# Editing a minibinder against MopA, change by change

The target is the molybdenum-pterin-binding protein MopA from Gammaproteobacteria, possibly one domain of it.

Target sequence: MVDSNAQSAPSTAGQLTGNLFLQTGSSSAFAAQQIDLLRAVKLTGSISKAAKEVGISYKTAWDRIDAMNNLSAEPLVLRASGGAKGGGTQLTHLGERIIDGFQALMNEHAQFLARLGEQLHSLEDIANFVRSEQAMTSVRNQFRGQVVSLEHGAVNTEVVIDIGSVQPLVAIISRDSAEQLGLRAGKQAIAMVSESSILLSKETTLATSARNRLIGSVVRITEGAVNSDITIDLGQNKTLNAVITNTSLHELALQSNDQVAAIFKAPSVILMKAD

Starting binder, 77 residues: SLEELIASALTEHLRQALFLLTVPLRDEDGKPLSLVAELSYRVNGRIITARAVQFEDEDGDLRVEVTAEEEEEEEEE

In silico complex, binder last:
């Protein structure tokens, strides 16, 4: 019997909403309001114009920028002396990276909400979604490997780790962290690399200051709304995932089967106990 | 339960989302800011809210704590 009841009695797809923000301790530090203000400063070059753009008073905008500057180790906004137009205000490099990073997070959050919303038809669909998400998180850029060598500096330790790929990984962690992990040659460790910390280049011999360069072939490109997930085959049954903006994907003209270098700095490698 | 499933989904989402933040933000003491995701789902007179907070504990490890609640919606209308 064909059941047409789904049209007449859907548990109507519920209203799913969400927020994403950064905070210090118990108070809000960076929510959409703060990011919108920073973006307005970038676009207008003026705190006065930015305040008008986001619908707040000049005093409120100034106070929020002061608060944001005081909550980070480096200022996010460089203020110029006022003029007739109030120009000359600019974001710092850190301020621009915060906008870009937070926008990427908001876009990924929106995509997550859309995927979750598609599964909110039954408890079984949601349970399957959760199991699928849990399975996917166990292997992205986590590599079990063996410590090959360590070199201790005054405050940092350089660790070289063989993950079974053609090239080892290099990590720089604090000396205290290396001691707490009990790292020594021969010890097992798990190396993690953030997908967003990975630069991709089609020039596989490009000289950079980054200590890590893994050569591989693009095997999958999954294009999202703003960012794309790139899966790279490193050989030896190892893969690496990188997230880049869609603009970068198109500017690089990246395609399946392209040979690429995945480049990332040693401090971007996180080490954990392997047990 | 529905709230537990949503909380689990949000937890995994935050773990994956961590790799999209290209610059860790830090306060004046050098501690990373906490990432907070909130979710509200309304269906059939029920409201499920969930909140996940990712933070650095005193040992320097990133942890995620999730809470979720269910309410009857009649209070909203």
């Amino acid at each position: 019997m064909v059941d047409s009841n789904a049209q007449s009695a859907p548990s109507t797809a519920g209203q799913l909403t969400g927020n994403l923000f950064l905070q210090t301790g118990s108070s809000s530090a960076f929510a959409a309001q703060q990011i919108d203000l920073l973006r307005a400063v970038k676009l207008t070059g003026s705190i006065s114009k930015a305040a008008k753009e986001v619908g707040i008073s000049y005093k409120t905008a100034w106070d929020r920028i002061d608060a944001m500057n005081n909550l980070s180790a480096e200022p996010l906004v460089l203020r110029a002396s006022g003029g007739a137009k109030g120009g000359g205000t600019q974001l710092t490099h850190l301020g621009e990276r915060i906008i870009d990073g937070f926008q990427a997070l908001m876009n990924e959050h929106a995509q997550f909400l859309a995927r979750l919303g598609e599964q909110l038809h039954s408890l079984e669909d949601i349970a399957n979604f959760v199991r699928s998400e849990q399975a996917m998180t166990s292997v992205r850029n986590q590599f079990r490997g063996q410590v090959v060598s360590l070199e201790h500096g005054a405050v940092n330790t350089e660790v070289v780790i063989d993950i079974g790929s053609v090239q080892p990984l290099v990590a720089i962690i604090s000396r205290d962290s290396a001691e707490q992990l009990g790292l020594r040659a021969g010890k097992q460790a798990i190396a993690m690399v953030s997908e967003s910390s990975i630069l991709l280049s089609k020039e596989t011999t490009l000289a950079t200051s980054a200590r890590n360069r893994l050569i591989g072939s693009v095997v999958r490109i999954t294009e999202g709304a703003v960012n794309s997930d790139i899966t790279i085959d490193l050989g030896q049954n190892k893969t690496l995932n990188a997230v880049i903006t869609n603009t970068s994907l198109h500017e690089l003209a990246l395609q399946s089967n392209d040979q690429v270098a995945a480049i990332f700095k040693a401090p971007s490698v996180i080490l954990m106990k392997a047990d | 339960s529905l709230e537990e499933l949503i909380a689990s989904a949000l937890t995994e989402h935050l773990r994956q989302a961590l790799f999209l933040l290209t610059v860790p933000l830090r306060d004046e003491d050098g501690k990373p800011l906490s990432l907070v995701a909130e979710l509200s789902y309304r269906v059939n007179g029920r409201i499920i809210t969930a909140r996940a907070v990712q933070f650095e504990d005193e040992d320097g490890d990133l942890r995620v704590e999730v809470t979720a609640e269910e309410e009857e919606e009649e209070e909203e209308e």

Every structure, contact and change in binding described here comes from a computational model; none of it was observed in an experiment.

## L25I

The first mutant changed L25, in a loop of the binder, to isoleucine. It ranked worse than the starting design, which therefore stayed the working design. L25 had been lying against F30 and I98 of the target. I25 kept both neighbors and added S72, but the binder shifted in its predicted pose, and binder L21, on helix 2, lost its contact with target G101. Leucine and isoleucine are equally greasy, so the likelier issue is shape: isoleucine branches closer to the backbone and may fit this pocket less well.

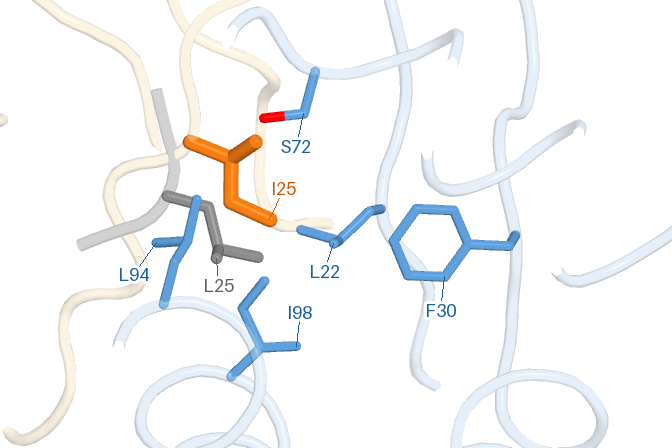
Close-up of L25I, with the old side chain in gray, the new one in orange and target residues L22, F30, S72, L94 and I98 in blue. Here and below, any dashes link polar atoms that lie close in one sampled model; a bond that most other predictions lack is treated as absent in the text.

## E28N + L35I

This mutant carried two changes, E28N in a loop and L35I on strand 1. The pair was computed to be unfavorable, and neither change was kept. E28 had no lasting contact with the target, whereas L35 sat against target L20 and L22. The model gave no reliable placement for the mutant, so there are no new contacts to compare. L35I may be the more costly half, since it alters a side chain buried against the target, but the two were never tried separately.

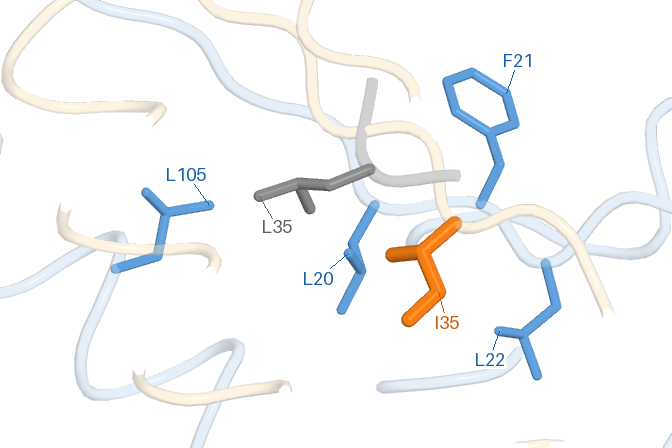
Close-up of L35I, with target residues L20, F21, L22 and L105.

## D27E + A37G

Here D27, in the loop before strand 1, became glutamate, and A37, on strand 1, became glycine. The double mutant was a poorer predicted binder, so the working design was still the starting one. Both original residues were only lightly involved: D27 grazed target L71, and A37 brushed N19, L20 and H109. Again the model offered no trustworthy pose for the mutant. Glycine makes a strand more flexible, which could hurt at position 37, but the result can't be pinned on either change.

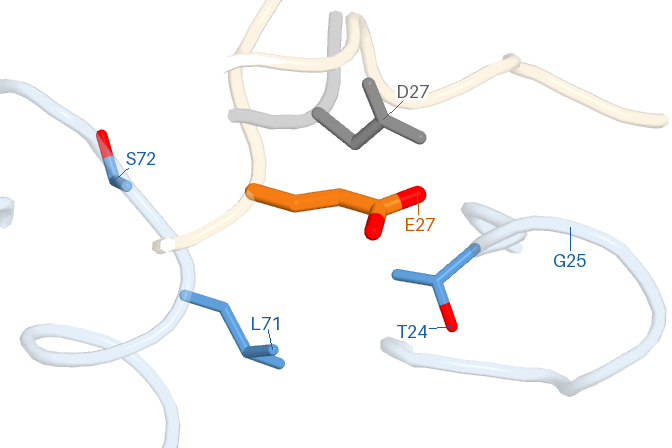
Close-up of D27E, with target residues T24, G25, L71 and S72.

## F19Y

This change put a hydroxyl group on the aromatic ring at position 19, on helix 2. The mutant was inferior by the score and was dropped. F19 had no lasting target contact in the working design's pose, and Y19 made only a glancing one with target S196. The larger effects were elsewhere, as the pose shifted. Binder S8 gained an H-bond to Q134, V23 reached L22 and L35 reached F102, while A9 lost F112, V23 lost R97 and L39 lost L16. With gains and losses this mixed, the contacts don't settle why the ranking fell.

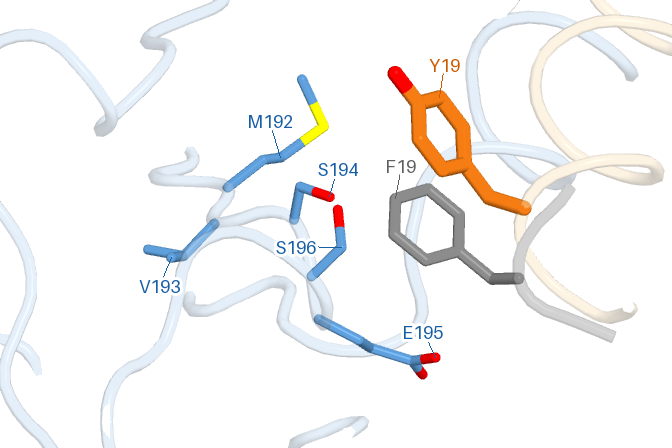
Close-up of F19Y, with target residues M192, V193, S194, E195 and S196.

## S40E

S40, on strand 1, was changed to glutamate. This mutant ranked better and became the working design, so E40 was carried forward. The backbone H-bond between position 40 and target T17 was there before and after, and the new acidic side chain had no listed contact of its own. What changed lay around it: binder L5 swapped V130 for L123, I6 picked up L120, and Y41 gained an H-bond to the backbone of G14. The added greasy contact from helix 1 may have helped, though nothing ties it directly to the new charge.

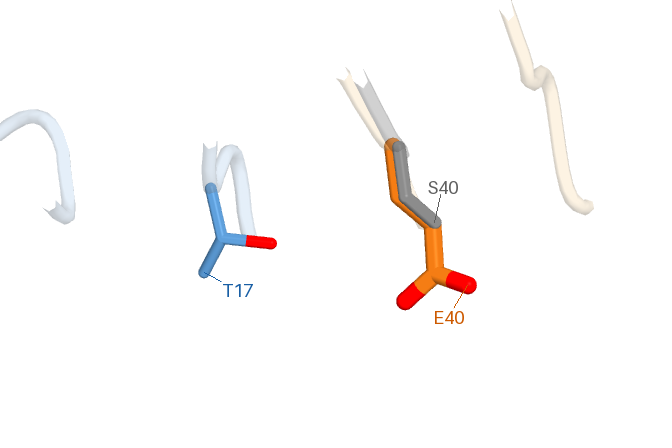
Close-up of S40E, with target residue T17.

## D27H

Position 27 came up again, this time with histidine in place of aspartate. The change was predicted to diminish binding, and D27 stayed. On paper the local picture looked good: H27 kept the contact with target T24 and added a backbone H-bond with L71, and binder E12 gained an H-bond to T137. Against that, L5 lost L123, I6 lost L120 and L21 lost L22. Those are all contacts between greasy side chains, and their loss may have outweighed the new H-bonds.

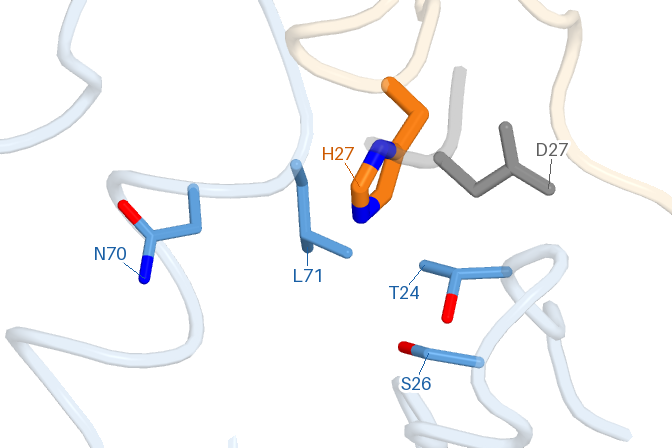
Close-up of D27H, with target residues T24, S26, N70 and L71.

## R15S

R15, on helix 1, was swapped for serine, which removes a long, positively charged side chain. The mutant was a better predicted binder, and S15 joined E40 in the working design. R15 had only grazed target T137 and S196, and S15 had no lasting contact at all. Several other contacts vanished too: binder L21 with G101, L25 with F30 and L33 with Q23. The contacts therefore don't explain the gain. The most they show is that the arginine wasn't doing much at the interface.

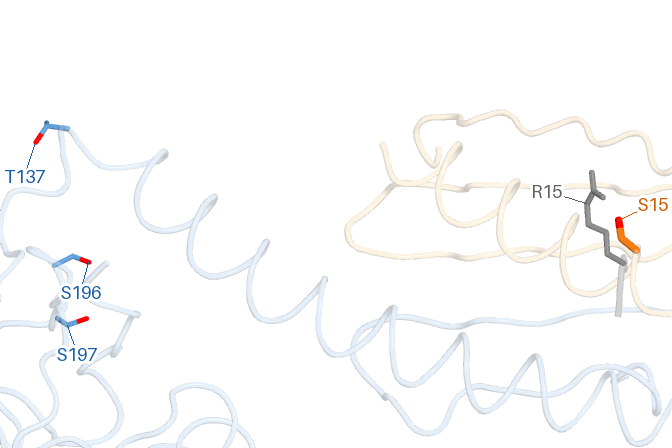
Close-up of R15S, with target residues T137, S196 and S197.

## H13F + A37S

This mutant paired H13F on helix 1 with A37S on strand 1. Together they were computed to be favorable, and both went into the working design. H13 had made an H-bond to target H109 while resting against H109 and F112. F13 gave up that H-bond but lay against E108, H109 and F112. Meanwhile S37, where alanine had only brushed the target, formed an H-bond to H109. So the binder still had an H-bond to H109, now from a different residue, and gained a greasier aromatic ring beside F112. That exchange plausibly suits this patch, but how much each change contributed is unknown.

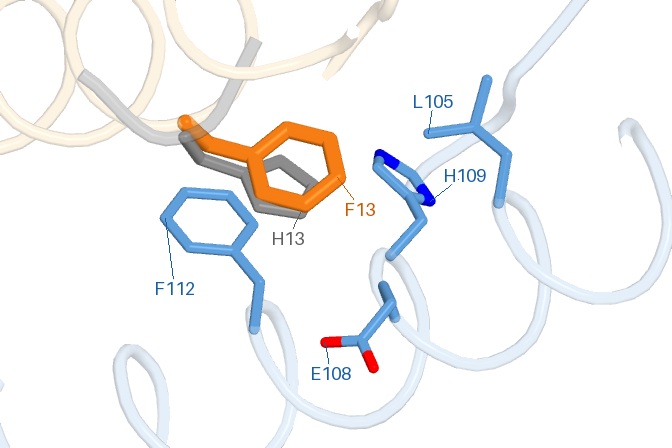
Close-up of H13F, with target residues L105, E108, H109 and F112.

## L39Y

L39, on strand 1, was changed to tyrosine. The result ranked far worse, and leucine was retained. Judged by contacts alone, this is surprising. L39 touched only target L113, while Y39 touched G18, H109, F112 and L113 and made an H-bond to H109. Binder L25 and L33 also regained F30 and Q23, and the one listed loss was D27's contact with T24. A possible reason is that tyrosine is too bulky and too polar for a spot that held a compact greasy side chain. It is a useful warning that more contacts need not mean stronger predicted binding.

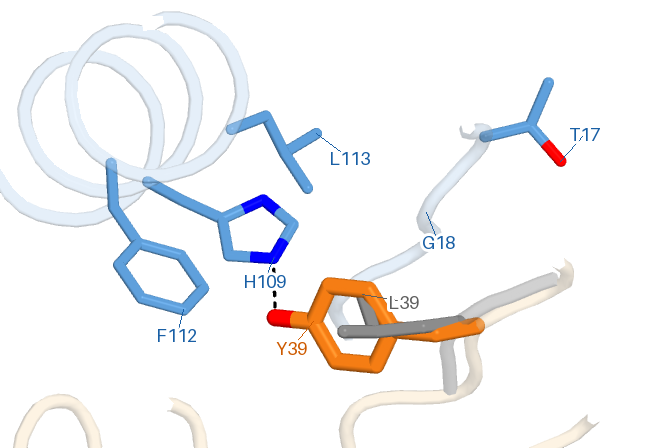
Close-up of L39Y, with target residues T17, G18, H109, F112 and L113.

## L25M + E40Q

Two changes came together here, L25M in the loop and E40Q on strand 1. The mutant came out about level with the working design, so neither was adopted. M25 kept target L71 and I98 and added F30. Q40 kept the backbone H-bond with T17 while losing the negative charge of E40. Elsewhere, the H-bond from the backbone of binder T22 to R97 disappeared. Methionine is greasy and flexible, which fits its being tolerated at 25, but a small gain from one change could be hiding a small loss from the other.

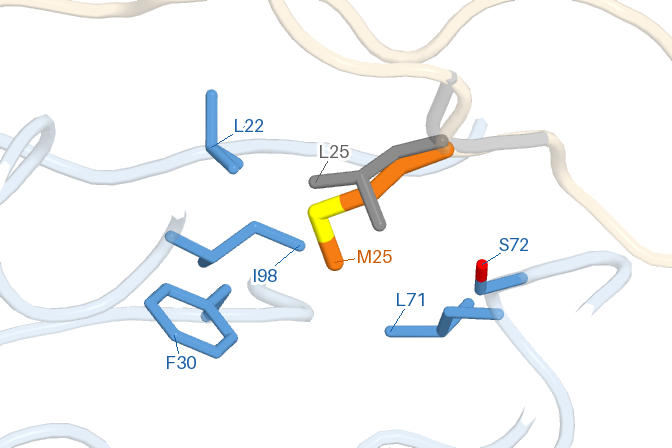
Close-up of L25M, with target residues L22, F30, L71, S72 and I98.

## N44H

N44 sits in the loop after strand 1, and here it became histidine. Predicted binding was essentially unchanged, and N44 stayed. The asparagine had no lasting contact with the target, and the histidine made only a light one with E124 and N128. So slight a touch would be expected to matter little.

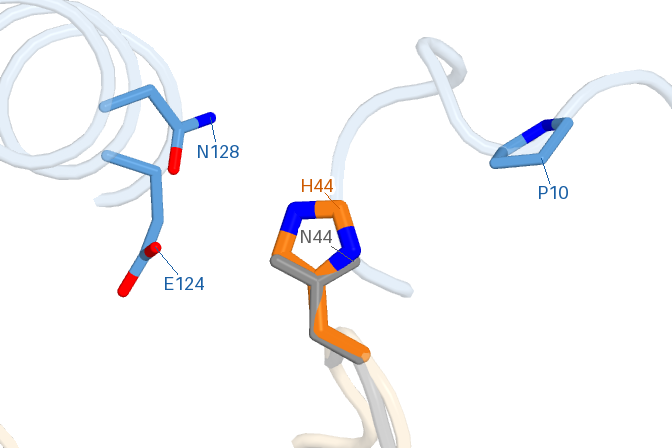
Close-up of N44H, with target residues P10, E124 and N128.

## E38R

This change reversed the charge at position 38 on strand 1, from glutamate to arginine. The mutant ranked no better and no worse to any meaningful degree, and E38 was kept. Both versions held the backbone H-bond with target N19, while R38 lost the side-chain contact with F21. The shared backbone H-bond may be what counts most here, with the side chain's charge mattering little.

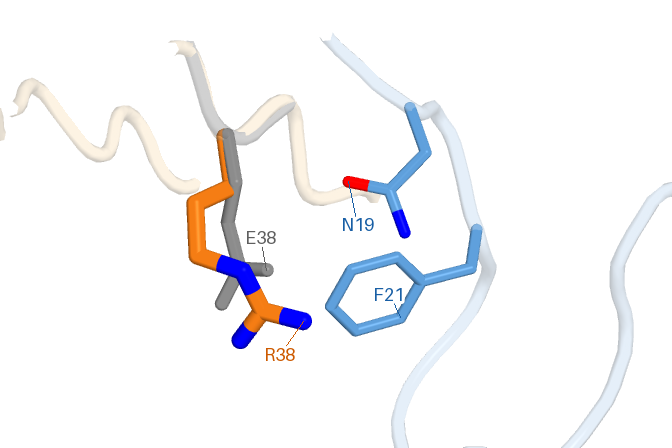
Close-up of E38R, with target residues N19 and F21.

## A9E

A9, on helix 1, was replaced by glutamate, a longer and negatively charged residue. By the score it was neither superior nor inferior, and alanine remained. E9 lay against target F112 and L116, just as A9 had, and binder L5 gained a contact with Q119. A charge gains little from greasy neighbors, but at this position it doesn't appear to cost much either.

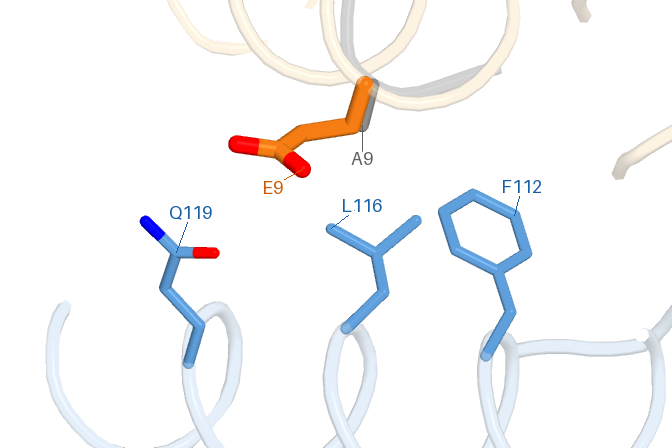
Close-up of A9E, with target residues F112, L116 and Q119.

## A9M

The same position was then tried with methionine, which is long like glutamate but greasy. This mutant also tied with the working design, and A9 stayed. M9 kept F112 and L116 and added Q119, yet the extra contact brought no predicted benefit. With small, charged and greasy residues all ranking alike, position 9 looks permissive.

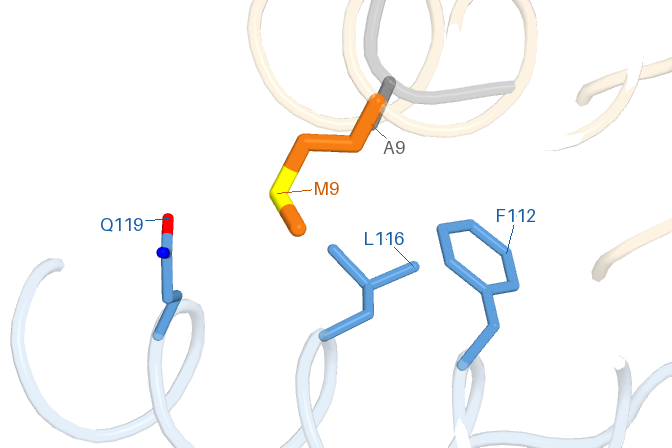
Close-up of A9M, with target residues F112, L116 and Q119.

## P24N

P24, in the loop after helix 2, became asparagine. The change was computed to be neutral, and proline was kept. P24 had rested against target L94; N24 had no lasting contact, and binder D27 also lost T24. Losing both without a drop in rank suggests that the P24 contact adds little.

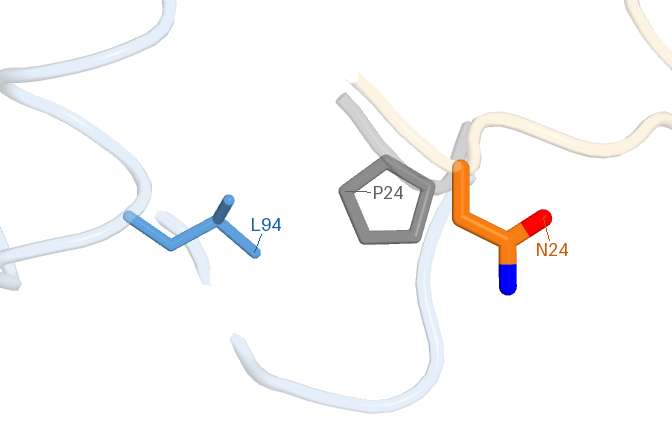
Close-up of P24N, with target residue L94.

## The design that came out on top

The best design carries S40E, R15S, H13F and A37S, and it ranked far better than the starting binder.

Final binder: SLEELIASALTEFLSQALFLLTVPLRDEDGKPLSLVSELEYRVNGRIITARAVQFEDEDGDLRVEVTAEEEEEEEEE

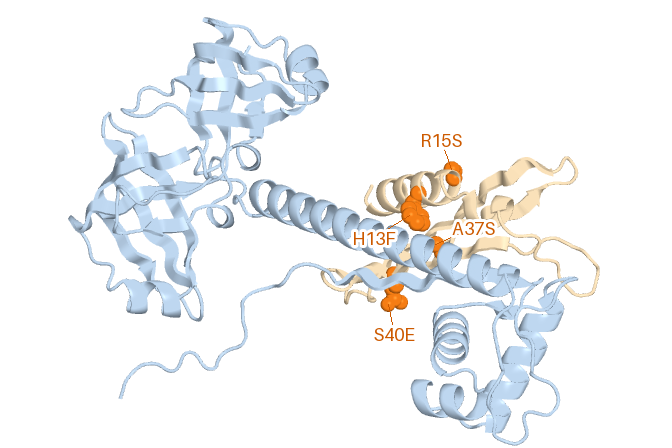
The whole final complex, with the target in pale blue, the binder in pale orange and the side chains that differ from the start shown as orange spheres.

## What this target wants from a binder

The predicted interface has two main parts. Strand 1 of the binder runs along the target strand spanning Q15 to Q23, joined by backbone H-bonds from S34, V36, E38, E40 and R42. Beside it, greasy side chains from helix 1, helix 2 and the loops cover target helix residues such as I98, L105, F112, L116, L120 and L123.

The predictions favor keeping leucine at 39, where tyrosine was strongly disfavored despite its extra contacts. They also favor leucine over isoleucine at 25, with methionine apparently tolerated, though it was tested only alongside E40Q. Leucine at 35 is probably worth keeping, but L35I was tried only with E28N. Phenylalanine is preferred to tyrosine at 19.

Near target H109 and F112, the combination of F13 and S37 is favored, with the credit still shared. Aspartate looks best at 27: histidine ranked worse, as did glutamate when paired with A37G. Glutamate is favored over serine at 40, and serine over arginine at 15, though the contacts explain neither well.

Positions 9, 24, 38 and 44 tolerated the changes tried, so they are reasonable places to adjust other properties. The main things to avoid are bulky or polar replacements at buried leucines, and judging a change only by how many contacts it adds.